Researcher: A tyrosine on a strand, beside a helix bearing leucines and basic side chains, marks this site on the longin domain of Dictyostelium discoideum vesicle-associated membrane protein 7A.

The target sequence is: ILYACVSYKGVCLVEHKIANGNFIDLARRLITKIPPTSKKIYTSENHNFHYISENDLAFLCLCHEKLGVQIPSEFLSDIRQQFIRSYGQSFSQNSPTATYDPFIRVL

The starting binder, an antibody Fv, is: VH: QITLKESGPTLVKPTQTLTLTCTFSGFSLADSDYGSSWIRQPPGKALEWLASITAEGLKQNNPSLKSRLTVTKDTSKNQVVLTMTNMDPVDTATYYCARDVSTRVDPDAFGIWGQGTLVTVSS VL: DIQMTQSPSSLSTSVGDRVTITCRASQDGGNYFAWYQQKPGKAPKLLIYAADKLQSGVASRFSGSGSGTDFTFTISSLQPEDVATYFCQQSGENSITFGQGTKLEIK

Structure prediction before any mutation:
Amino acid sequence: ILYACVSYKGVCLVEHKIANGNFIDLARRLITKIPPTSKKIYTSENHNFHYISENDLAFLCLCHEKLGVQIPSEFLSDIRQQFIRSYGQSFSQNSPTATYDPFIRVL
Amino acid sequence: QITLKESGPTLVKPTQTLTLTCTFSGFSLADSDYGSSWIRQPPGKALEWLASITAEGLKQNNPSLKSRLTVTKDTSKNQVVLTMTNMDPVDTATYYCARDVSTRVDPDAFGIWGQGTLVTVSS
Amino acid sequence: DIQMTQSPSSLSTSVGDRVTITCRASQDGGNYFAWYQQKPGKAPKLLIYAADKLQSGVASRFSGSGSGTDFTFTISSLQPEDVATYFCQQSGENSITFGQGTKLEIK
Repeated sequence: ILYACVSYKGVCLVEHKIANGNFIDLARRLITKIPPTSKKIYTSENHNFHYISENDLAFLCLCHEKLGVQIPSEFLSDIRQQFIRSYGQSFSQNSPTATYDPFIRVL
Repeated sequence: QITLKESGPTLVKPTQTLTLTCTFSGFSLADSDYGSSWIRQPPGKALEWLASITAEGLKQNNPSLKSRLTVTKDTSKNQVVLTMTNMDPVDTATYYCARDVSTRVDPDAFGIWGQGTLVTVSS
Repeated sequence: DIQMTQSPSSLSTSVGDRVTITCRASQDGGNYFAWYQQKPGKAPKLLIYAADKLQSGVASRFSGSGSGTDFTFTISSLQPEDVATYFCQQSGENSITFGQGTKLEIK
């Protein structure tokens, strides 16, 4: 997993990256366009973008395509469960800076 | 008025590579947040989605055909291009290009369609 | 992979009648579901997207409903110009699937 984030209504709440590159900028633009409820896998130049969203809460990860689809899918499901467990439905696109930073360790 | 037009060969032989071009008029791919897709329809049969490309250049291919399909975008020519390798008579169909209904990353519906081009694969 | 079962395969009814066409997906692939009209020799025309949203320029007699795996398309009062084949469509995680179609005729 090269990059992961949690967003709400198109606003990134928390993110974590271990790689640099144009794909991170592409991932950040993609977050603003994720539908309220959706699940998709996209490919660009040997990389896969995986996301799930429900009720405008979205979880995205960026992986090399050789990682396949199973590990990213399980990762997104896991971080979704953990995020909901930690914050329930008490999250906002206007939360103070660093409100969700404790979640970086899960990403 | 926004229009899409498919162009390319109407007859190909088995094993050949098909290249189809979708030309957009009335709006600019370079300035667009809309994605586009290729869909085909064999005579008398259901529609089959082939491939999609988002405004950002992200791609999806039909998994049953993914090794045969390449979709690219040439914004300088206002075109989206489909390449399909190893053509077979079962690939005979009308090929359509279409634009997504919204600017979200949303491959869910196609609001504007080209007129279609019939491609026949025959010896 | 999501399979679509569309019914009926054909329907003959009278001007002014209420028409109902259903599609069932083999699994819940998300909330994005669409309905198209196609006349002979023509490209499909989008009528309904996101299960229940009317496409711009489409008559208000057309509507859609449903969620999960079961989706319904309705023409409230059939008009002569509505003679066509109607297709459903669902987007899954990494595929887009169309129904087989319903041929609508006026008796």

Modeller: That tyrosine is Y42. Numbering is sequential along each chain, with no antibody scheme. Binder residues are marked heavy or light, and unmarked residues are the target's. However believable, the structures and binding effects here are all computed, never measured. Each step mutates the parent sequence, meaning the best design so far.

Researcher: What comes of combining heavy E to Y at position 56, L to F at 58 and K to S at 59 with light E to Q at 93?

Modeller: In CDR-H2, heavy E56 touches L26 and forms a salt bridge with K33, heavy L58 nestles among L26, L30, Y42 and F49, and heavy K59 pairs backbones with T43. Light E93, in CDR-L3, touches K39. Predicted affinity decreases sharply. No reliable pose emerges, and no single mutation can be blamed.

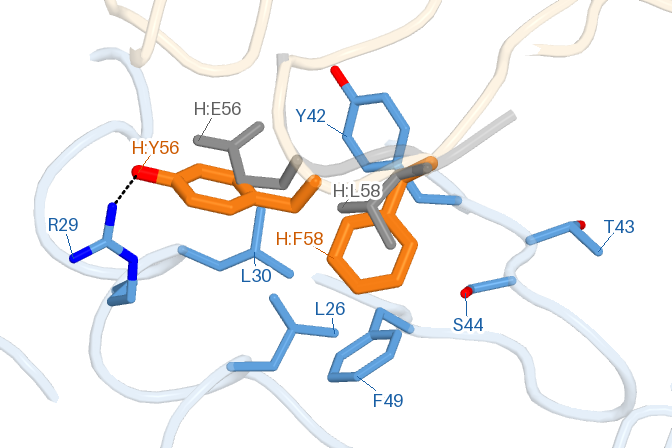
Heavy L to F at position 58 and E to Y at 56 near L26, L30, Y42 and F49, with old side chains gray, new ones orange and target residues blue. In every panel, a dashed line is a polar contact in that particular model; only those that persist from model to model count as bonds in the text.

Researcher: And heavy R to Q at position 104, in CDR-H3?

Modeller: The arginine rests against P35 and hydrogen-bonds to the I34 backbone. The rank hardly moves, so the parent sequence stays. Glutamine keeps only the P35 contact, suggesting that the hydrogen bond is dispensable.

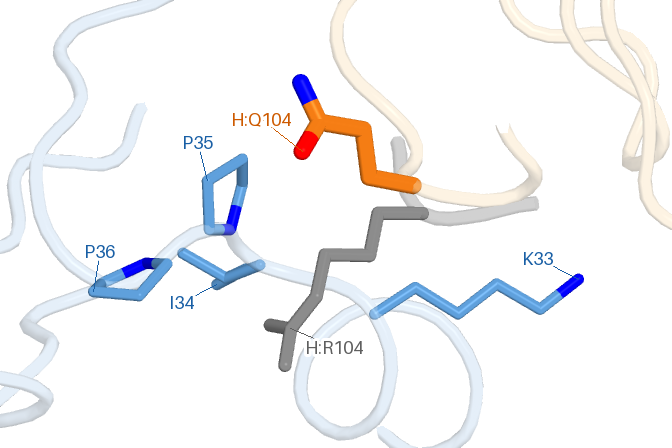
Heavy R to Q at position 104, beside I34 and P35.

Researcher: What about heavy D to E at position 33, in CDR-H1?

Modeller: The aspartate forms a salt bridge with the target's K33. Predicted affinity is essentially unchanged, and the mutation is left out. Glutamate makes the same bridge, so either acid seems to serve.

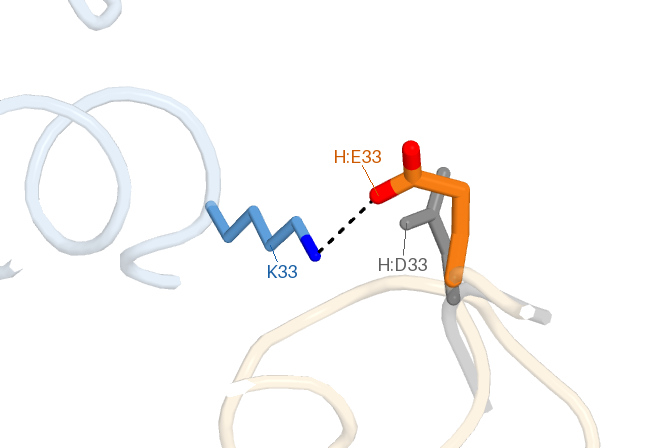
Heavy D to E at position 33, with the target's K33.

Researcher: How does heavy T to L at position 54 fare?

Modeller: This CDR-H2 threonine lies against Y42. The variant ranks about level and is set aside. Leucine also meets Y42, while gains and losses in CDR-H3 contacts may cancel out.

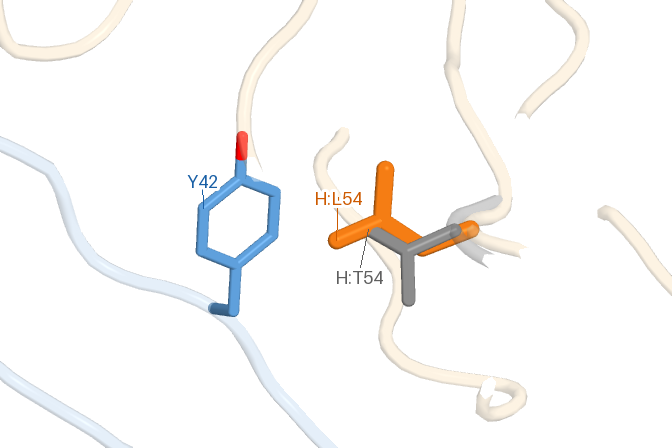
Heavy T to L at position 54, next to Y42.

Researcher: And heavy K to N at position 59?

Modeller: The lysine's backbone hydrogen-bonds to that of T43. This is probably a poorer predicted binder, so it is dropped. The bond survives, but heavy E56 loses its packing against K33 and heavy L58 leaves L26, so any cost may be indirect.

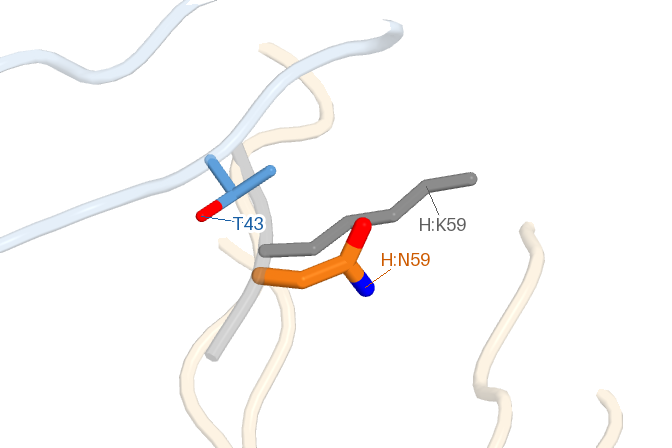
Heavy K to N at position 59, alongside T43.

Researcher: What does light E to D at position 93 do?

Modeller: The glutamate leans on K39. Predicted binding holds steady, and glutamate stays. Aspartate trades that contact for a backbone hydrogen bond to K40, while light N94 bonds to the I41 backbone, which may compensate.

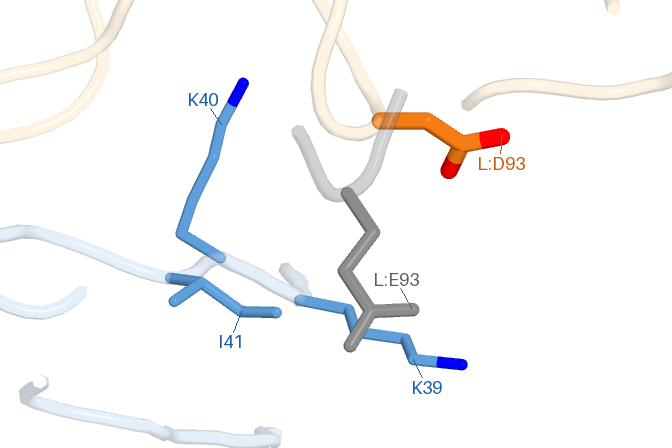
Light E to D at position 93, by K39, K40 and I41.

Researcher: How about heavy D to I at position 106?

Modeller: This CDR-H3 aspartate contacts P35. The mutation is predicted to impair binding severely and is discarded. There is no dependable pose, but with S38 and K40 nearby, a hydrophobic side chain plausibly suits the spot less than an acid.

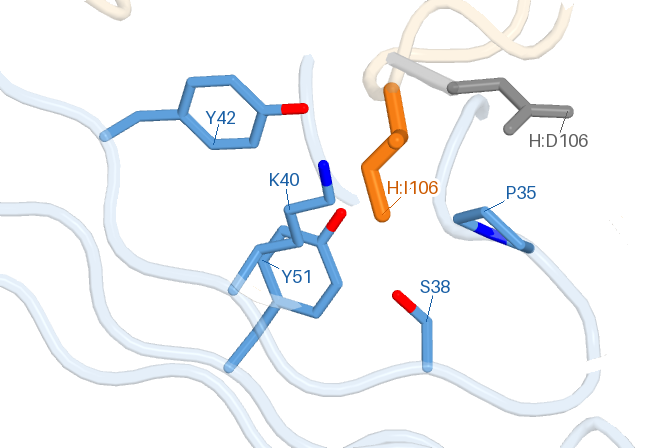
Heavy D to I at position 106, among P35, S38, K40, Y42 and Y51.

Researcher: And heavy T to D at position 103, in the same loop?

Modeller: The threonine only grazes K33. Predicted affinity increases, and this becomes the parent sequence. The aspartate has no persistent target contact here, so contacts don't explain the gain. Longer-range attraction to this lysine-rich surface is one possibility.

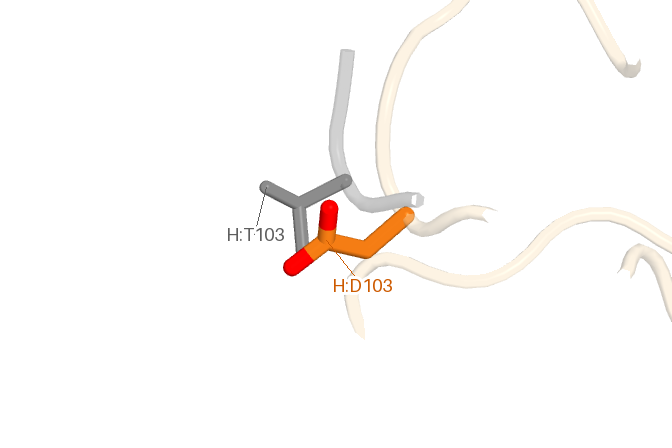
Heavy T to D at position 103, with no target residue close enough to show.

Researcher: What follows from heavy A to L at position 55, in CDR-H2?

Modeller: The alanine has no lasting contact with the target. The ranking is much the same, so the parent sequence stands. Leucine reaches L26, R29 and L30 on the helix, but heavy T54 and heavy E56 lose packing, perhaps offsetting that.

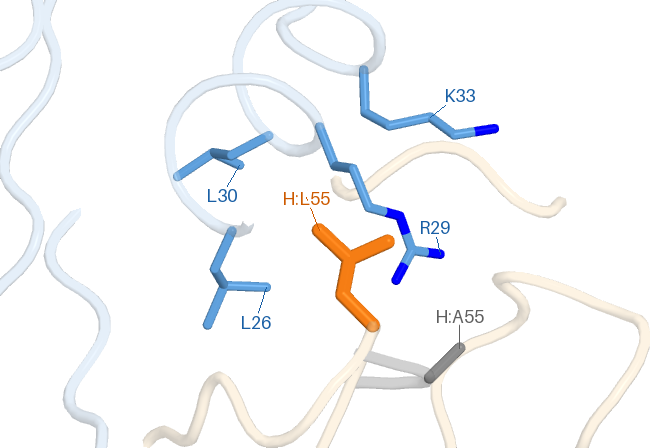
Heavy A to L at position 55, facing L26, R29, L30 and K33.

Researcher: And heavy G to Q at position 57?

Modeller: The glycine brushes T43 and S44. Predicted affinity probably decreases, and this variant is passed over. Glutamine gets no firmer hold on them, so it may cost backbone freedom for little return.

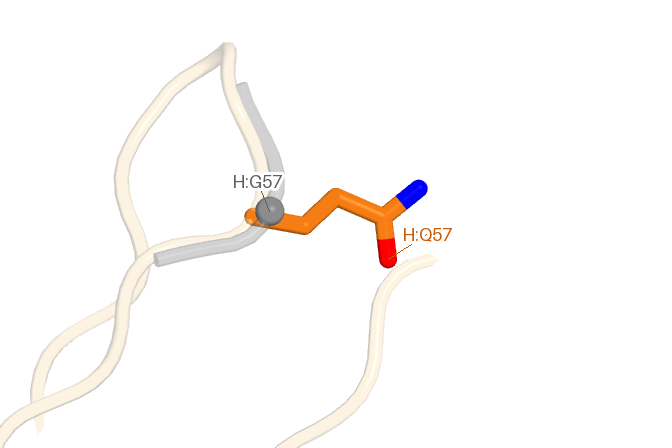
Heavy G to Q at position 57, with no target residue near enough to draw.

Researcher: Suppose one step joins heavy G to Y at position 57, Q to I at 60 and V to I at 105 with light E to M at 93?

Modeller: Heavy G57 skims T43 and S44, heavy Q60 touches Y42 and bonds to the I41 backbone, heavy V105 meets L30, K33 and Y42, and light E93 lies along K39 to I41. The combination probably ranks lower and is not kept. Heavy Y57 adds nothing and heavy I105 reaches Y51, while heavy I60 and light M93 both lose hydrogen bonds to I41. Those losses may matter, though no mutation is isolated.

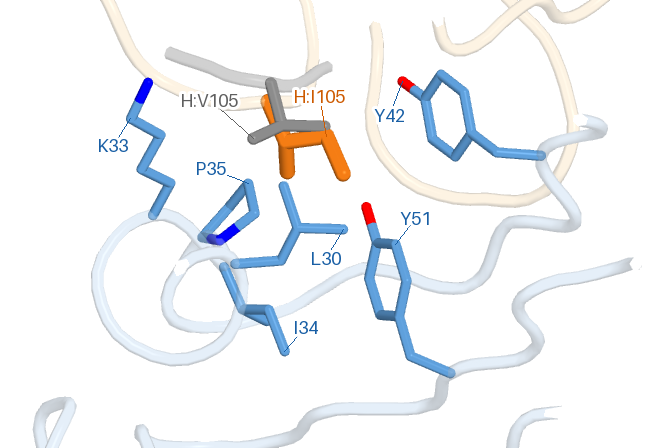
Heavy V to I at position 105, amid L30, K33, Y42 and Y51.

Researcher: What about heavy V to L at position 105?

Modeller: This CDR-H3 valine sits between L30, K33 and Y42, its backbone bonded to Y42. The result is a better predicted binder and the new parent sequence. Leucine keeps those contacts and adds I34, Y51 and a backbone hydrogen bond with K33. Its longer reach likely fills the hollow between helix and sheet more completely.

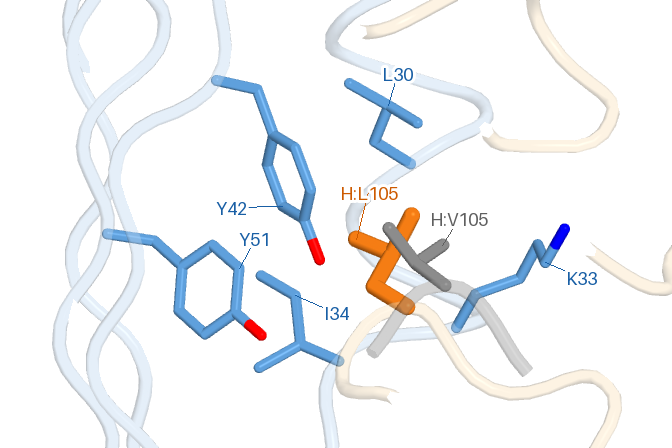
Heavy V to L at position 105, with L30, K33, I34, Y42 and Y51.

Researcher: And light G to D at position 30, in CDR-L1?

Modeller: The glycine makes no stable target contact. Expected affinity is about the same, leaving the parent sequence in place. Aspartate touches T37, apparently too peripheral a contact to count.

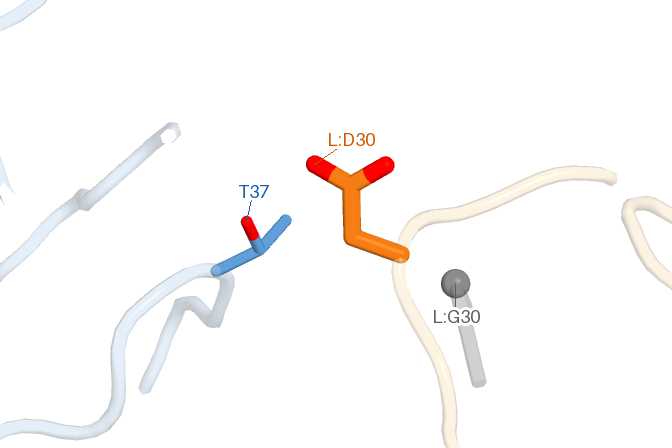
Light G to D at position 30 near T37, with the old binder overlaid on the new pose.

Researcher: How does heavy Q to W at position 60 do?

Modeller: The glutamine meets Y42 and bonds to the I41 backbone. The variant ranks alongside the parent sequence and is not adopted. Tryptophan lies against K40 and Y42 without that bond, seemingly an even trade.

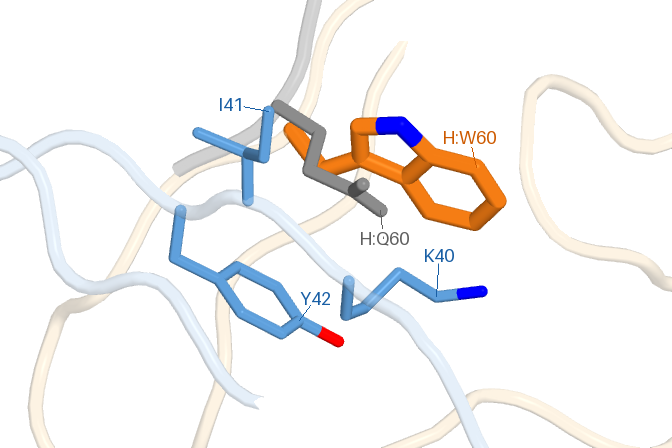
Heavy Q to W at position 60, beside K40, I41 and Y42.

Researcher: And light E to F at position 93?

Modeller: The glutamate runs along K39, K40 and I41. This mutation is expected to reduce affinity greatly and is rejected. Phenylalanine keeps K39 and bonds to K40 through its backbone, but loses I41. Since aspartate is tolerated with few contacts, the likely cost is lost charge beside the lysines, or the ring's bulk.

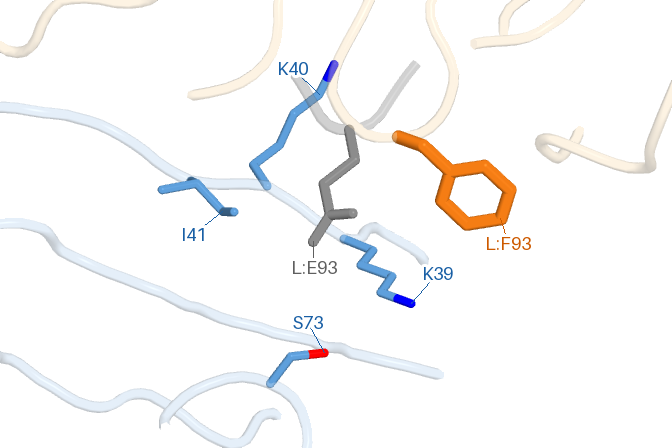
Light E to F at position 93, near K39, K40 and I41.

Researcher: What happens with heavy L to P at position 105?

Modeller: The leucine touches L30, K33, I34, Y42 and Y51, with backbone bonds to K33 and Y42. Proline ranks lower, so leucine stays. Only packing against K33 and Y42 remains, presumably because proline is too short for the hollow and lacks a backbone NH to donate.

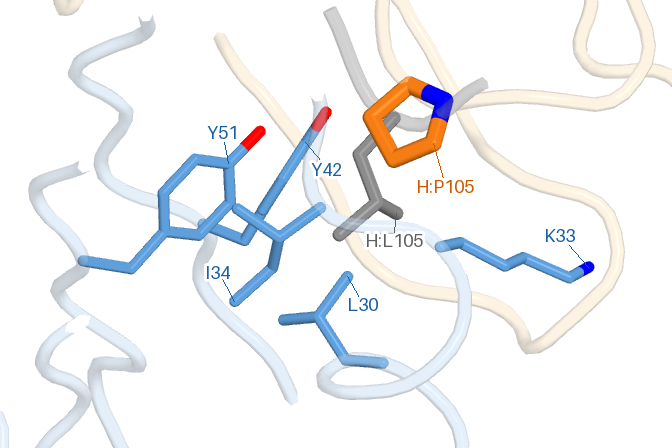
Heavy L to P at position 105, among L30, K33, I34, Y42 and Y51.

Researcher: And heavy L to V at position 58?

Modeller: Here the leucine covers L30, Y42 and F49. Predicted binding is little altered, and leucine is retained. Valine covers the same residues plus L26, so a smaller aliphatic group appears sufficient.

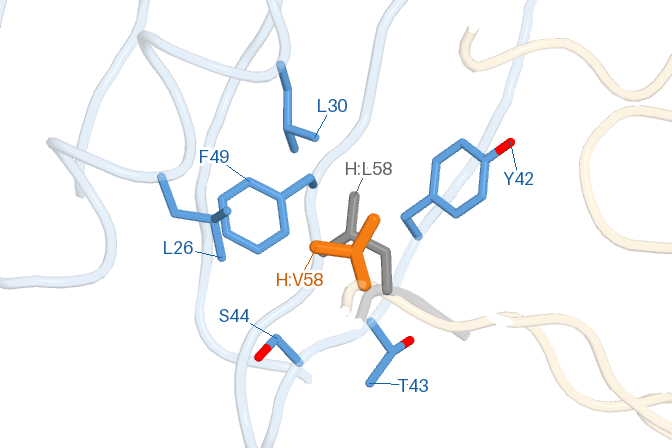
Heavy L to V at position 58, against L26, L30, Y42 and F49.

Researcher: What of heavy A to L at position 55, G to Q at 57 and R to L at 104, together with light G to D at 30?

Modeller: Heavy A55 just reaches K33, heavy G57 skims T43 and S44, and light G30 has no regular partner. Heavy R104 touches P35 and bonds to the K33 and I34 backbones. The set is predicted to improve binding and becomes the parent sequence. Heavy L55 meets R29 and L30, heavy Q57 hydrogen-bonds to S44, heavy L104 lies against K33, and light D30 stays free. Heavy D33 and heavy E56 gain salt bridges to R29. Three of these mutations bring no gain singly in earlier backgrounds, and heavy L104 is never seen alone, so either it or cooperation among them could be responsible.

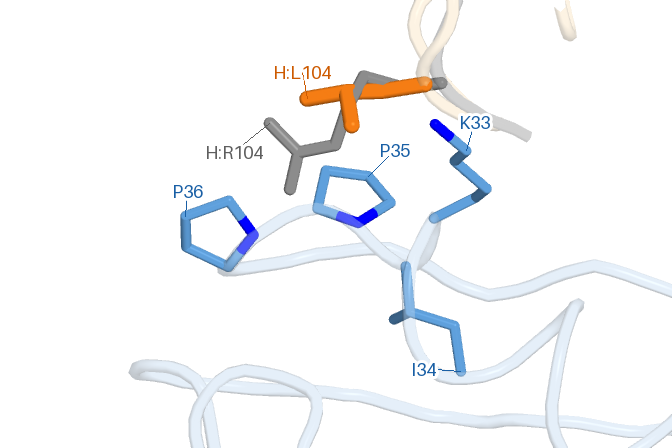
Heavy R to L at position 104, by K33, I34, P35 and P36.

Researcher: And heavy Q to N at position 57, L to H at 58, L to I at 105 and D to W at 106?

Modeller: Heavy Q57 bonds to S44, and both leucines occupy the hydrophobic surface around L30 and Y42. Heavy D106 now touches P35, bonds to S38 and forms a salt bridge with K40. This is a far poorer predicted binder and goes no further. No trustworthy pose results. Losing the acid would fit the earlier isoleucine result at heavy 106, but any of the four may contribute.

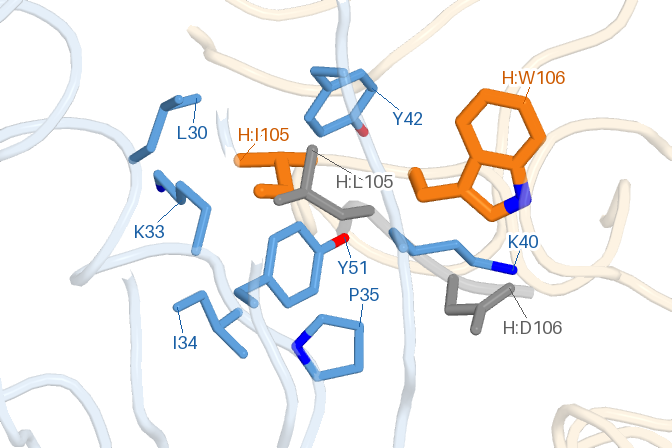
Heavy L to I at position 105 and D to W at 106, near L30, P35, K40, Y42 and Y51.

Researcher: Which design comes out best overall?

Modeller: The one carrying heavy L55, Q57, D103, L104 and L105, plus light D30. It ranks far higher than the start, with a confidently predicted interface in which heavy D103 does form a salt bridge with K33.

Its sequence is: VH: QITLKESGPTLVKPTQTLTLTCTFSGFSLADSDYGSSWIRQPPGKALEWLASITLEQLKQNNPSLKSRLTVTKDTSKNQVVLTMTNMDPVDTATYYCARDVSDLLDPDAFGIWGQGTLVTVSS VL: DIQMTQSPSSLSTSVGDRVTITCRASQDGDNYFAWYQQKPGKAPKLLIYAADKLQSGVASRFSGSGSGTDFTFTISSLQPEDVATYFCQQSGENSITFGQGTKLEIK

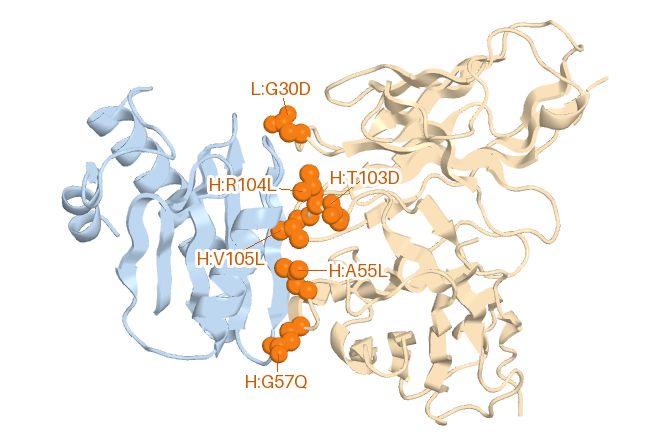
The whole final complex, with the target pale blue, the binder pale orange and side chains that differ from the start as orange spheres.

Researcher: So what does this target want from a binder?

Modeller: The predictions favor an aliphatic center ringed by acids. Around L30 and Y42, they prefer leucine at heavy 105, reaching I34 and Y51, and accept leucine or valine at heavy 58. Acids at heavy 33, 56 and 103 face R29 and K33, those at heavy 106 and 108 pair with K40, and one at light 93 lies by K39 and K40. Backbone hydrogen bonds from heavy 59 and light 93 hold the strand at T43 and I41. Leucines at heavy 55 and 104 and glutamine at heavy 57 are favored only as a group, along with light D30.

The predictions argue against proline at heavy 105 and against hydrophobic replacements for the acids at heavy 106 and light 93. Extra bulk alone at heavy 54, 55 or 60 brings no expected gain in affinity.